The target is a C_GCAxxG_C_C family protein from Thermodesulfobacteriota.

Target sequence: MPVRSAVHSYTNERLNCAQSILKAFKERNDISSDEISAARKLGGGKADNGTCGALHSALRLLDDPEKKESVRKSFVEVAGSEQCREIRAQNLISCLQCVEVAARFLDKTDR

Starting antibody Fv, its heavy (HC) and light (LC) chains each numbered sequentially: VH: DVQLQESGPGLVKPSQSLSLTCSVTGYSITSGNLWNWIRQFPGNKLEWMGYISKNGKTRYNPSLKNRVSITRDTSKNQFFLKLNSVTAEDTARYYCTRYNQTKYYWGQGTLVTVSA VL: DIVMTQSQKFMSTSVGDRVSITCKASQNIVSLLAWYQQKPGQSPKLLIYSASSRFTGVPDRFTGSGSGTDFTLTINNMKSEDLADYFCQQGLQYPTTFGAGTKLELK

In silico complex, binder last:
């Protein structure tokens, strides 16, 4: 249920997109509460090169470079970019949908 | 108020190419969104054919086996469909559409019949 | 490709009825689903986007629900103007794909 958990955190728990992904995969990936708190600064496109925080967290939770690239490509196909500013400008999906999509592709790949 | 209107020949002979124009008013095709071609066969089945983005990047349905190309003329605010080597199975109503946030906005559609 | 299945090709109904049209995705598509209405001789018209959001001007008797793989379009208090074909479409993965449609007919 990680997609549902990430959406719940984003809409109901005042977590940003990066935090919502980390919390949804907390037990599976042994993520600490401190790591989730630290991801607060990644919201609003503040991750490396303006990267979407949901995507940034999803990629962080994968070790395999091939899995990272698969998730990145799949996300960009739906969102139009990996950069938060360009995602918002293109408006192909909403910010909430970025959380859903990142969690979906991470869950699919991390099986 | 954004409007899309398809135009082009309604009859095409087998083995020739189908060429259609989508004229867009009320919004610039370079400002955002994905600009798509979708066709509807007899019997109502819908098939997405491909898009061109605000930046001119394209994506096509692999089922069309490289027969499709989508281009644009930004000065006329138009984008185009070309489908090569047509057969009777390409007879359909062709729509141009604008895509935004799970939302497809449709033109009126134009019927193209492929017949000898 | 993600296959979208609308198991009912035809549905007989009466004015005033509550009608539910279903759509099943072959994979989890989260909320990236749209519903369209198409009347004879017209283009498809958007009713619901993002699974449950009504498009501007769509009457509130149209309700979309579901997420993941199972989605429903519900028409409360069916009116004669609602006799049409209804299609679902997924937006998660290219090629984007459609259900085969459900035609509402009068009994």
């Amino acid at each position: 249920m990680p997609v549902r958990s990430a959406v719940h955190s984003y809409t109901n728990e005042r977590l940003n997109c990066a935090q919502s992904i980390l919390k949804a995969f907390k037990e599976r990936n042994d993520i600490s509460s401190d790591e989730i708190s630290a991801a607060r600064k990644l919201g609003g496109g503040k991750a490396d090169n303006g990267t979407c925080g949901a995507l940034h967290s999803a990629l962080r939770l994968l070790d395999d470079p091939e899995k990272k690239e698969s998730v990145r490509k799949s996300f960009v196909e739906v969102a139009g970019s990996e950069q938060c500013r360009e995602i918002r400008a293109q408006n192909l999906i909403s910010c909430l949908q970025c959380v859903e999509v990142a969690a979906r592709f991470l869950d699919k790949t991390d099986r | 108020d954004v409007q899309l209107q398809e135009s082009g020949p309604g009859l095409v002979k087998p083995s020739q190419s189908l060429s259609l124009t989508c004229s867009v008013t009320g919004y610039s095709i370079t400002s955002g969104n994905l600009w798509n071609w979708i066709r509807q066969f007899p019997g109502n089945k819908l098939e997405w054919m491909g898009y061109i983005s605000k930046n001119g990047k394209t994506r096509y349905n692999p089922s069309l086996k490289n027969r499709v190309s989508i281009t644009r003329d930004t000065s006329k605010n138009q984008f185009f469909l070309k489908l090569n080597s047509v057969t009777a199975e390409d007879t359909a109503r062709y729509y141009c559409t604008r895509y935004n946030q799970t939302k497809y906005y449709w033109g009126q559609g134009t019927l193209v019949t492929v017949s000898a | 490709d993600i296959v979208m299945t609308q198991s009912q090709k035809f549905m007989s109904t009466s004015v005033g009825d509550r009608v539910s049209i279903t759509c099943k995705a072959s994979q989890n598509i989260v909320s990236l689903l749209a519903w369209y209405q198409q009347k004879p001789g017209q283009s498809p018209k958007l009713l619901i986007y993002s699974a449950s959001s009504r498009f501007t001007g769509v009457p509130d008797r149209f309700t979309g629900s579901g997420s993941g793989t199972d989605f429903t379009l519900t028409i409360n208090n069916m009116k004669s103007e609602d006799l049409a074909d209804y299609f679902c479409q997924q937006g998660l993965q290219y090629p984007t794909t459609f259900g085969a449609g459900t035609k509402l007919e009068l009994k």

All structures and outcomes here are computed predictions, not measurements.

## Step 1

Is predicted binding tighter, looser or the same with LC N28I + LC L32R?

Result: Much looser. In the starting design, LC N28 contacts target R104 and LC L32 rests against target Q97. The variant cannot be placed reliably, so neither mutation can be singled out.

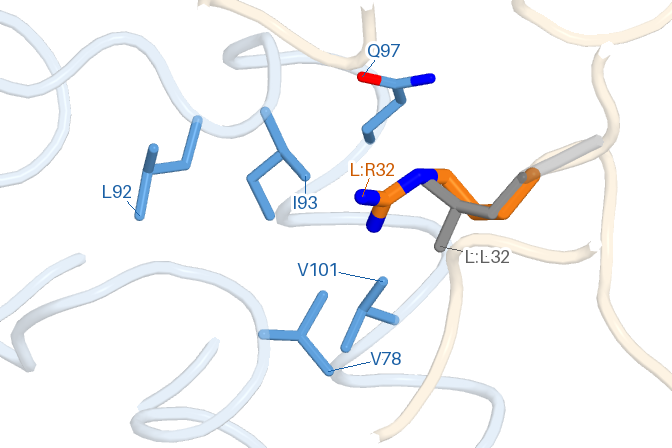
LC L32R overlaid on the earlier pose near target V78 and Q97, with the old side chain gray, the new one orange and target residues blue. Only one of the repeated predictions is pictured each time, with dashes for its possible hydrogen bonds; a bond that most other predictions lack is treated as absent in the text.

## Step 2

Does HC N33Q + LC L92V undermine the running best's modelled binding?

Result: Yes, severely. HC N33 only grazes target Q90 and L92, while LC L92 lies against the hydrophobic target V101 and F105. No dependable pose emerges to explain the loss.

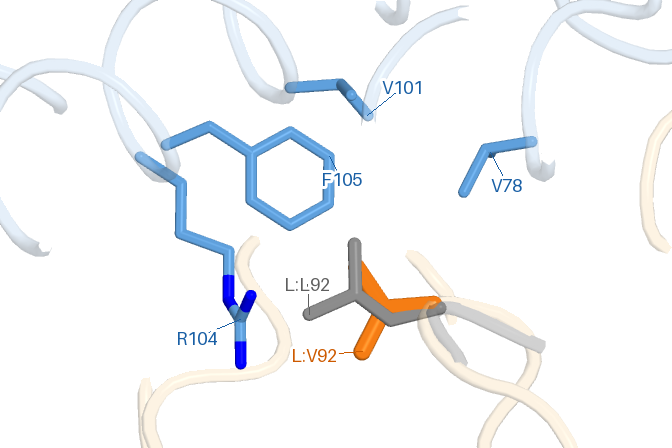
LC L92V near target V101 and F105.

## Step 3

Is predicted binding lost with HC L34I + LC V30K?

Result: Yes, it declines sharply. HC L34 meets target L92, and LC V30 meets target V3, E100 and R104. Lysine might be repelled by that arginine, but the variant's placement is uncertain.

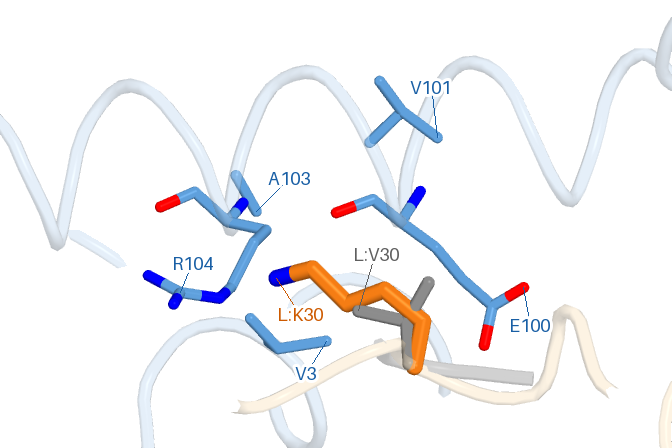
LC V30K overlaid on the earlier pose near target V3, E100 and R104.

## Step 4

Does HC K54R + LC S50D weaken or strengthen the computed association?

Result: It weakens it greatly, leaving no trustworthy pose. HC K54 skims target Q90, and LC S50 hydrogen-bonds to target Q97. Aspartate may bring a charge that is costly to bury there.

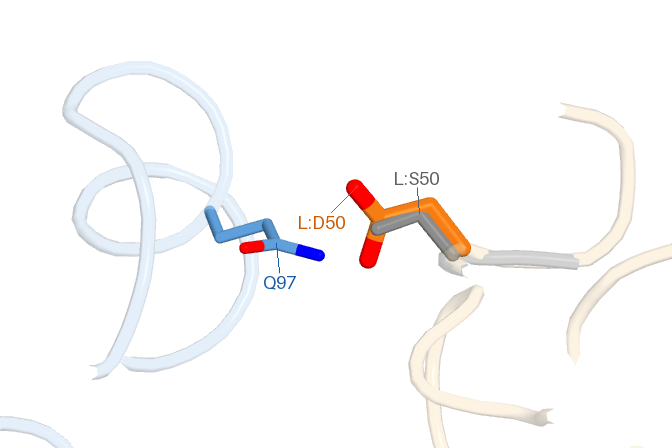
LC S50D overlaid on the earlier pose beside target Q97.

## Step 5

Does HC N100Y + HC T102Y + LC N28W favour or disfavour predicted binding?

Result: It strongly disfavours it. Both HC positions lie near target L92, and LC N28 contacts target R104. Three large aromatics may crowd the interface, though their contacts are unresolved.

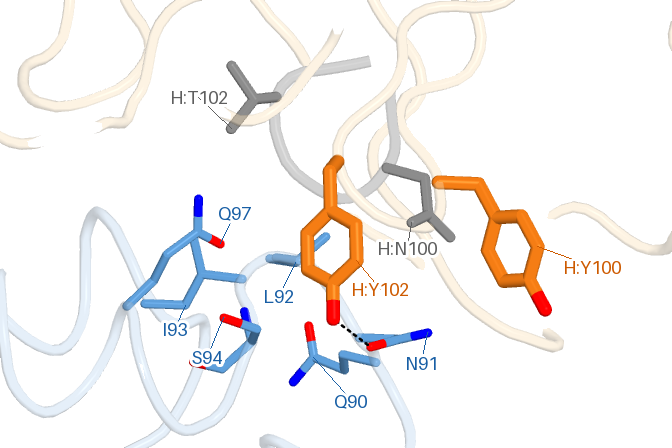
HC N100Y + HC T102Y near target N91, L92 and Q97.

## Step 6

What is the modelled verdict on HC L34F + LC L92I: tighter, looser or the same binding?

Result: About the same, so the starting design remains the running best. HC F34 trades target L92 for target E77, while LC I92 keeps target F105 and exchanges V101 for R104. Hydrogen bonds gained and lost elsewhere may balance out.

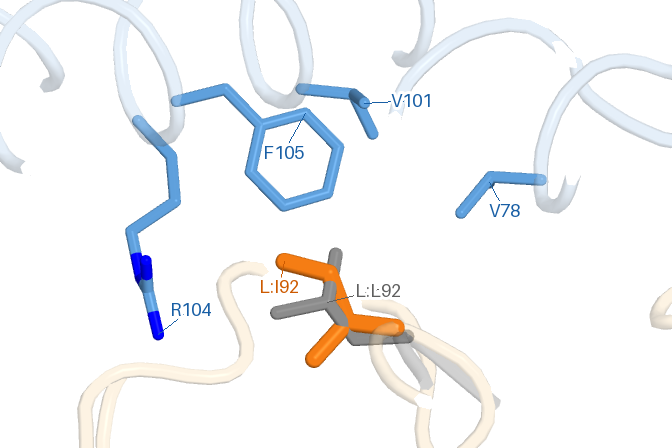
LC L92I near target V101, R104 and F105.

## Step 7

Does HC Y99L + HC T102L + LC S50A undermine what the running best is predicted to do well?

Result: No, it builds on it and becomes the running best. HC T102 made little contact, but leucine there nestles against target I93 and Q97 and forms a backbone-to-backbone hydrogen bond with target L92. This may outweigh the loss of HC Y99's packing on target L92 and LC S50's hydrogen bond to target Q97, although no mutation is tested alone.

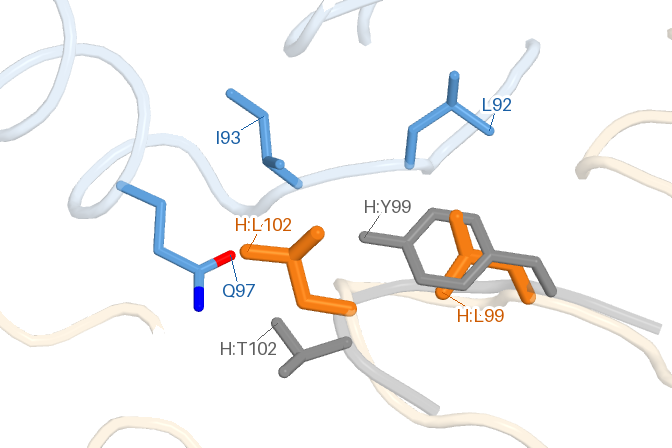
HC Y99L + HC T102L near target L92, I93 and Q97.

## Step 8

Is computed binding lost with HC L99F + HC N100G + LC L32I?

Result: Yes, it falls steeply. HC F99 regains packing against target L92, and HC G100 stays peripheral, but LC I32 gives up target Q97 and only brushes V78 and V101. HC K54 also loses a salt bridge to target E86. These losses, or glycine's flexibility, may be responsible.

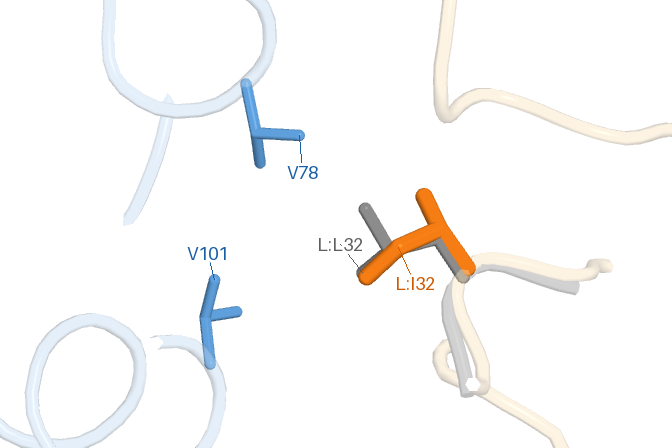
LC L32I near target V78 and V101, with the old binder overlaid on the new pose.

## Step 9

Does HC S31D + LC Y94F weaken or strengthen the predicted association?

Result: It weakens it drastically, with no reliable placement. HC S31 hardly reaches target A89, and LC Y94 hardly reaches target E77. Such faint contacts do not explain the drop.

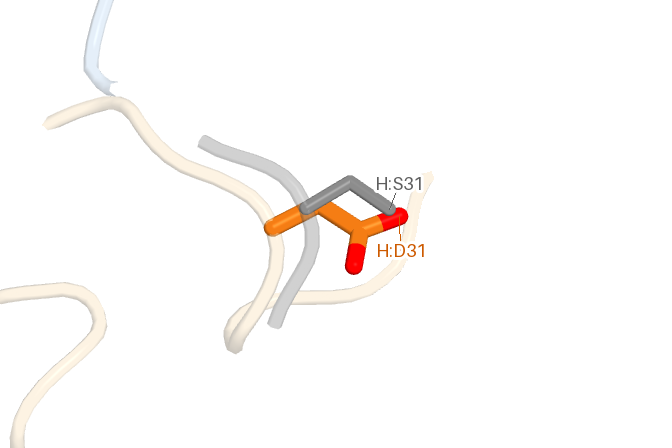
HC S31D, with no target residue close enough to draw.

## Step 10

Does LC G91L + LC L92I favour or disfavour modelled binding?

Result: It favours it, and both mutations join the running best. Local contacts change little: LC L91 still just grazes target V78, and LC I92 keeps target F105. The benefit may be indirect, as LC V30 gains target F105, LC N28 moves from target R104 to K108, and HC Q101 adds a backbone hydrogen bond to target Q97.

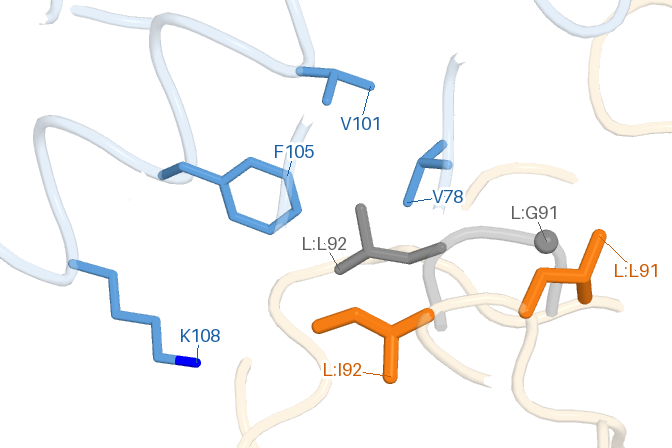
LC G91L + LC L92I near target V78 and F105.

## Step 11

With LC Y49F + LC Y94G, is binding expected to be tighter, looser or the same?

Result: Far looser, with no credible pose. Framework residue LC Y49 only skims target Q97, but LC Y94 now lies against target E77 and hydrogen-bonds to it through the backbone. Glycine removes the ring and may loosen the loop.

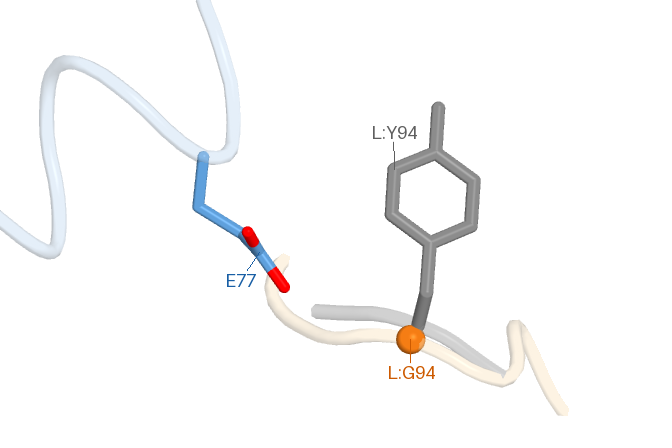
LC Y94G overlaid on the earlier pose beside target E77.

## Step 12

Does HC S31T + LC I92V + LC Y94R undermine the running best's predicted binding?

Result: No, it keeps pace, but is not carried forward. HC T31 stays marginal near target A89, and LC V92 retains target F105. LC R94 exchanges packing on target E77 for a salt bridge and another hydrogen bond, possibly an even trade.

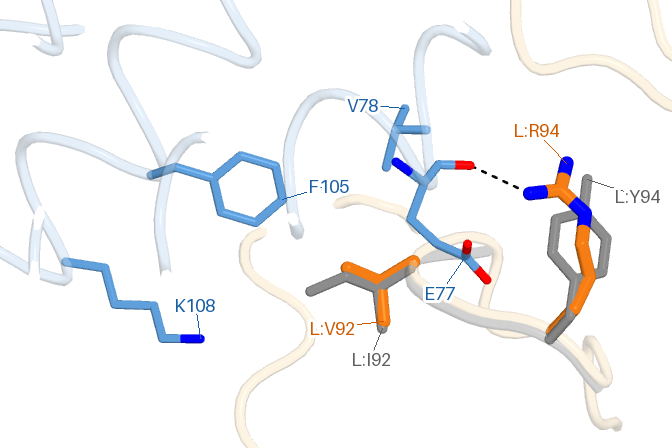
LC I92V + LC Y94R near target E77 and F105.

## Step 13

Is modelled binding lost with HC G32A + HC R59Y + LC Y49N?

Result: Yes, it declines greatly. HC G32 and LC Y49 contact the target only lightly, whereas HC R59 forms a salt bridge with target E77 that tyrosine cannot. That is a plausible cause, though the new pose is uncertain.

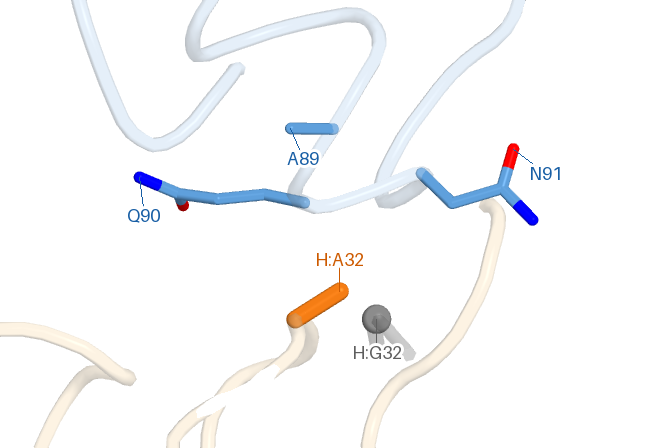
HC G32A near target A89, Q90 and N91.

## Step 14

Does HC K54L + HC N100E weaken or strengthen the computed association?

Result: It strengthens it, giving a new running best. HC L54 keeps lysine's packing against target A89 and Q90 without the charge. HC E100, longer than asparagine, turns a faint contact with target N91 into a hydrogen bond. Either mutation could contribute.

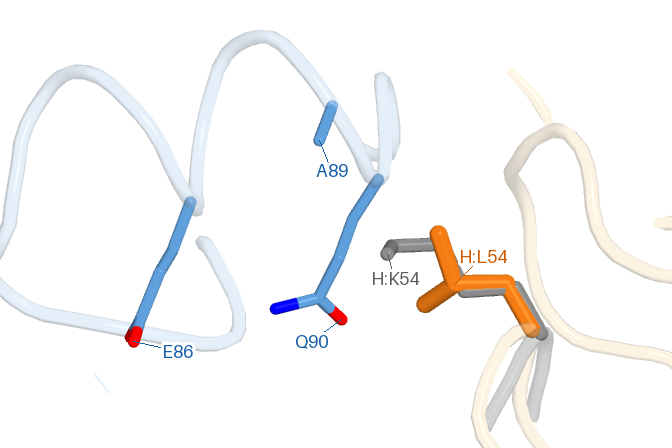
HC K54L near target E86, A89 and Q90.

## Step 15

Does HC N33S + HC L102F favour or disfavour predicted binding?

Result: It heavily disfavours it, and no convincing pose remains. HC N33 hydrogen-bonds to the backbone of target Q90, and HC L102 fits against target I93 and Q97. Serine may be too short, or phenylalanine too bulky.

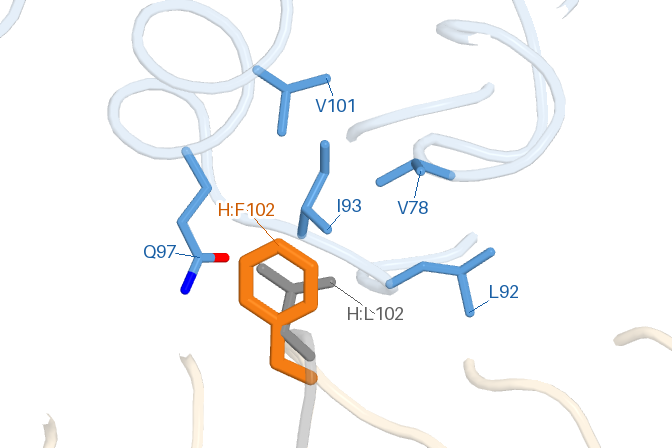
HC L102F near target L92, I93 and Q97.

## The overall best

The step 14 design is predicted to bind far better than the start, with a confidently modelled interface. It carries HC K54L + HC Y99L + HC N100E + HC T102L + LC S50A + LC G91L + LC L92I.

Final sequence: VH: DVQLQESGPGLVKPSQSLSLTCSVTGYSITSGNLWNWIRQFPGNKLEWMGYISLNGKTRYNPSLKNRVSITRDTSKNQFFLKLNSVTAEDTARYYCTRLEQLKYYWGQGTLVTVSA VL: DIVMTQSQKFMSTSVGDRVSITCKASQNIVSLLAWYQQKPGQSPKLLIYAASSRFTGVPDRFTGSGSGTDFTLTINNMKSEDLADYFCQQLIQYPTTFGAGTKLELK

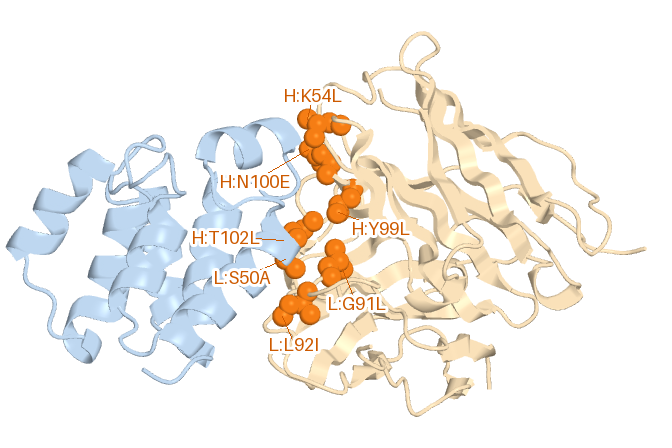
The final complex, with the target pale blue, the binder pale orange and mutated side chains as orange spheres.

## What this target wants

The predictions favour a heavy chain that grips the target's Q90 to S94 stretch, with hydrogen bonds from polar HC N33, E100 and Q101 and packing from leucines at HC 34, 54 and 102. On the target's helices, they favour aliphatic residues at LC 30 and 92 against target F105, leucine at LC 32 against target V78, and positive HC R59 at target E77, joined by tyrosine or arginine at LC 94.

They suggest avoiding aromatics at HC 102, charges at LC 30, 32 or 50, glycine at HC 100 or LC 94, and replacement of HC N33 or R59. Each warning is tentative, because these mutations appear only alongside others.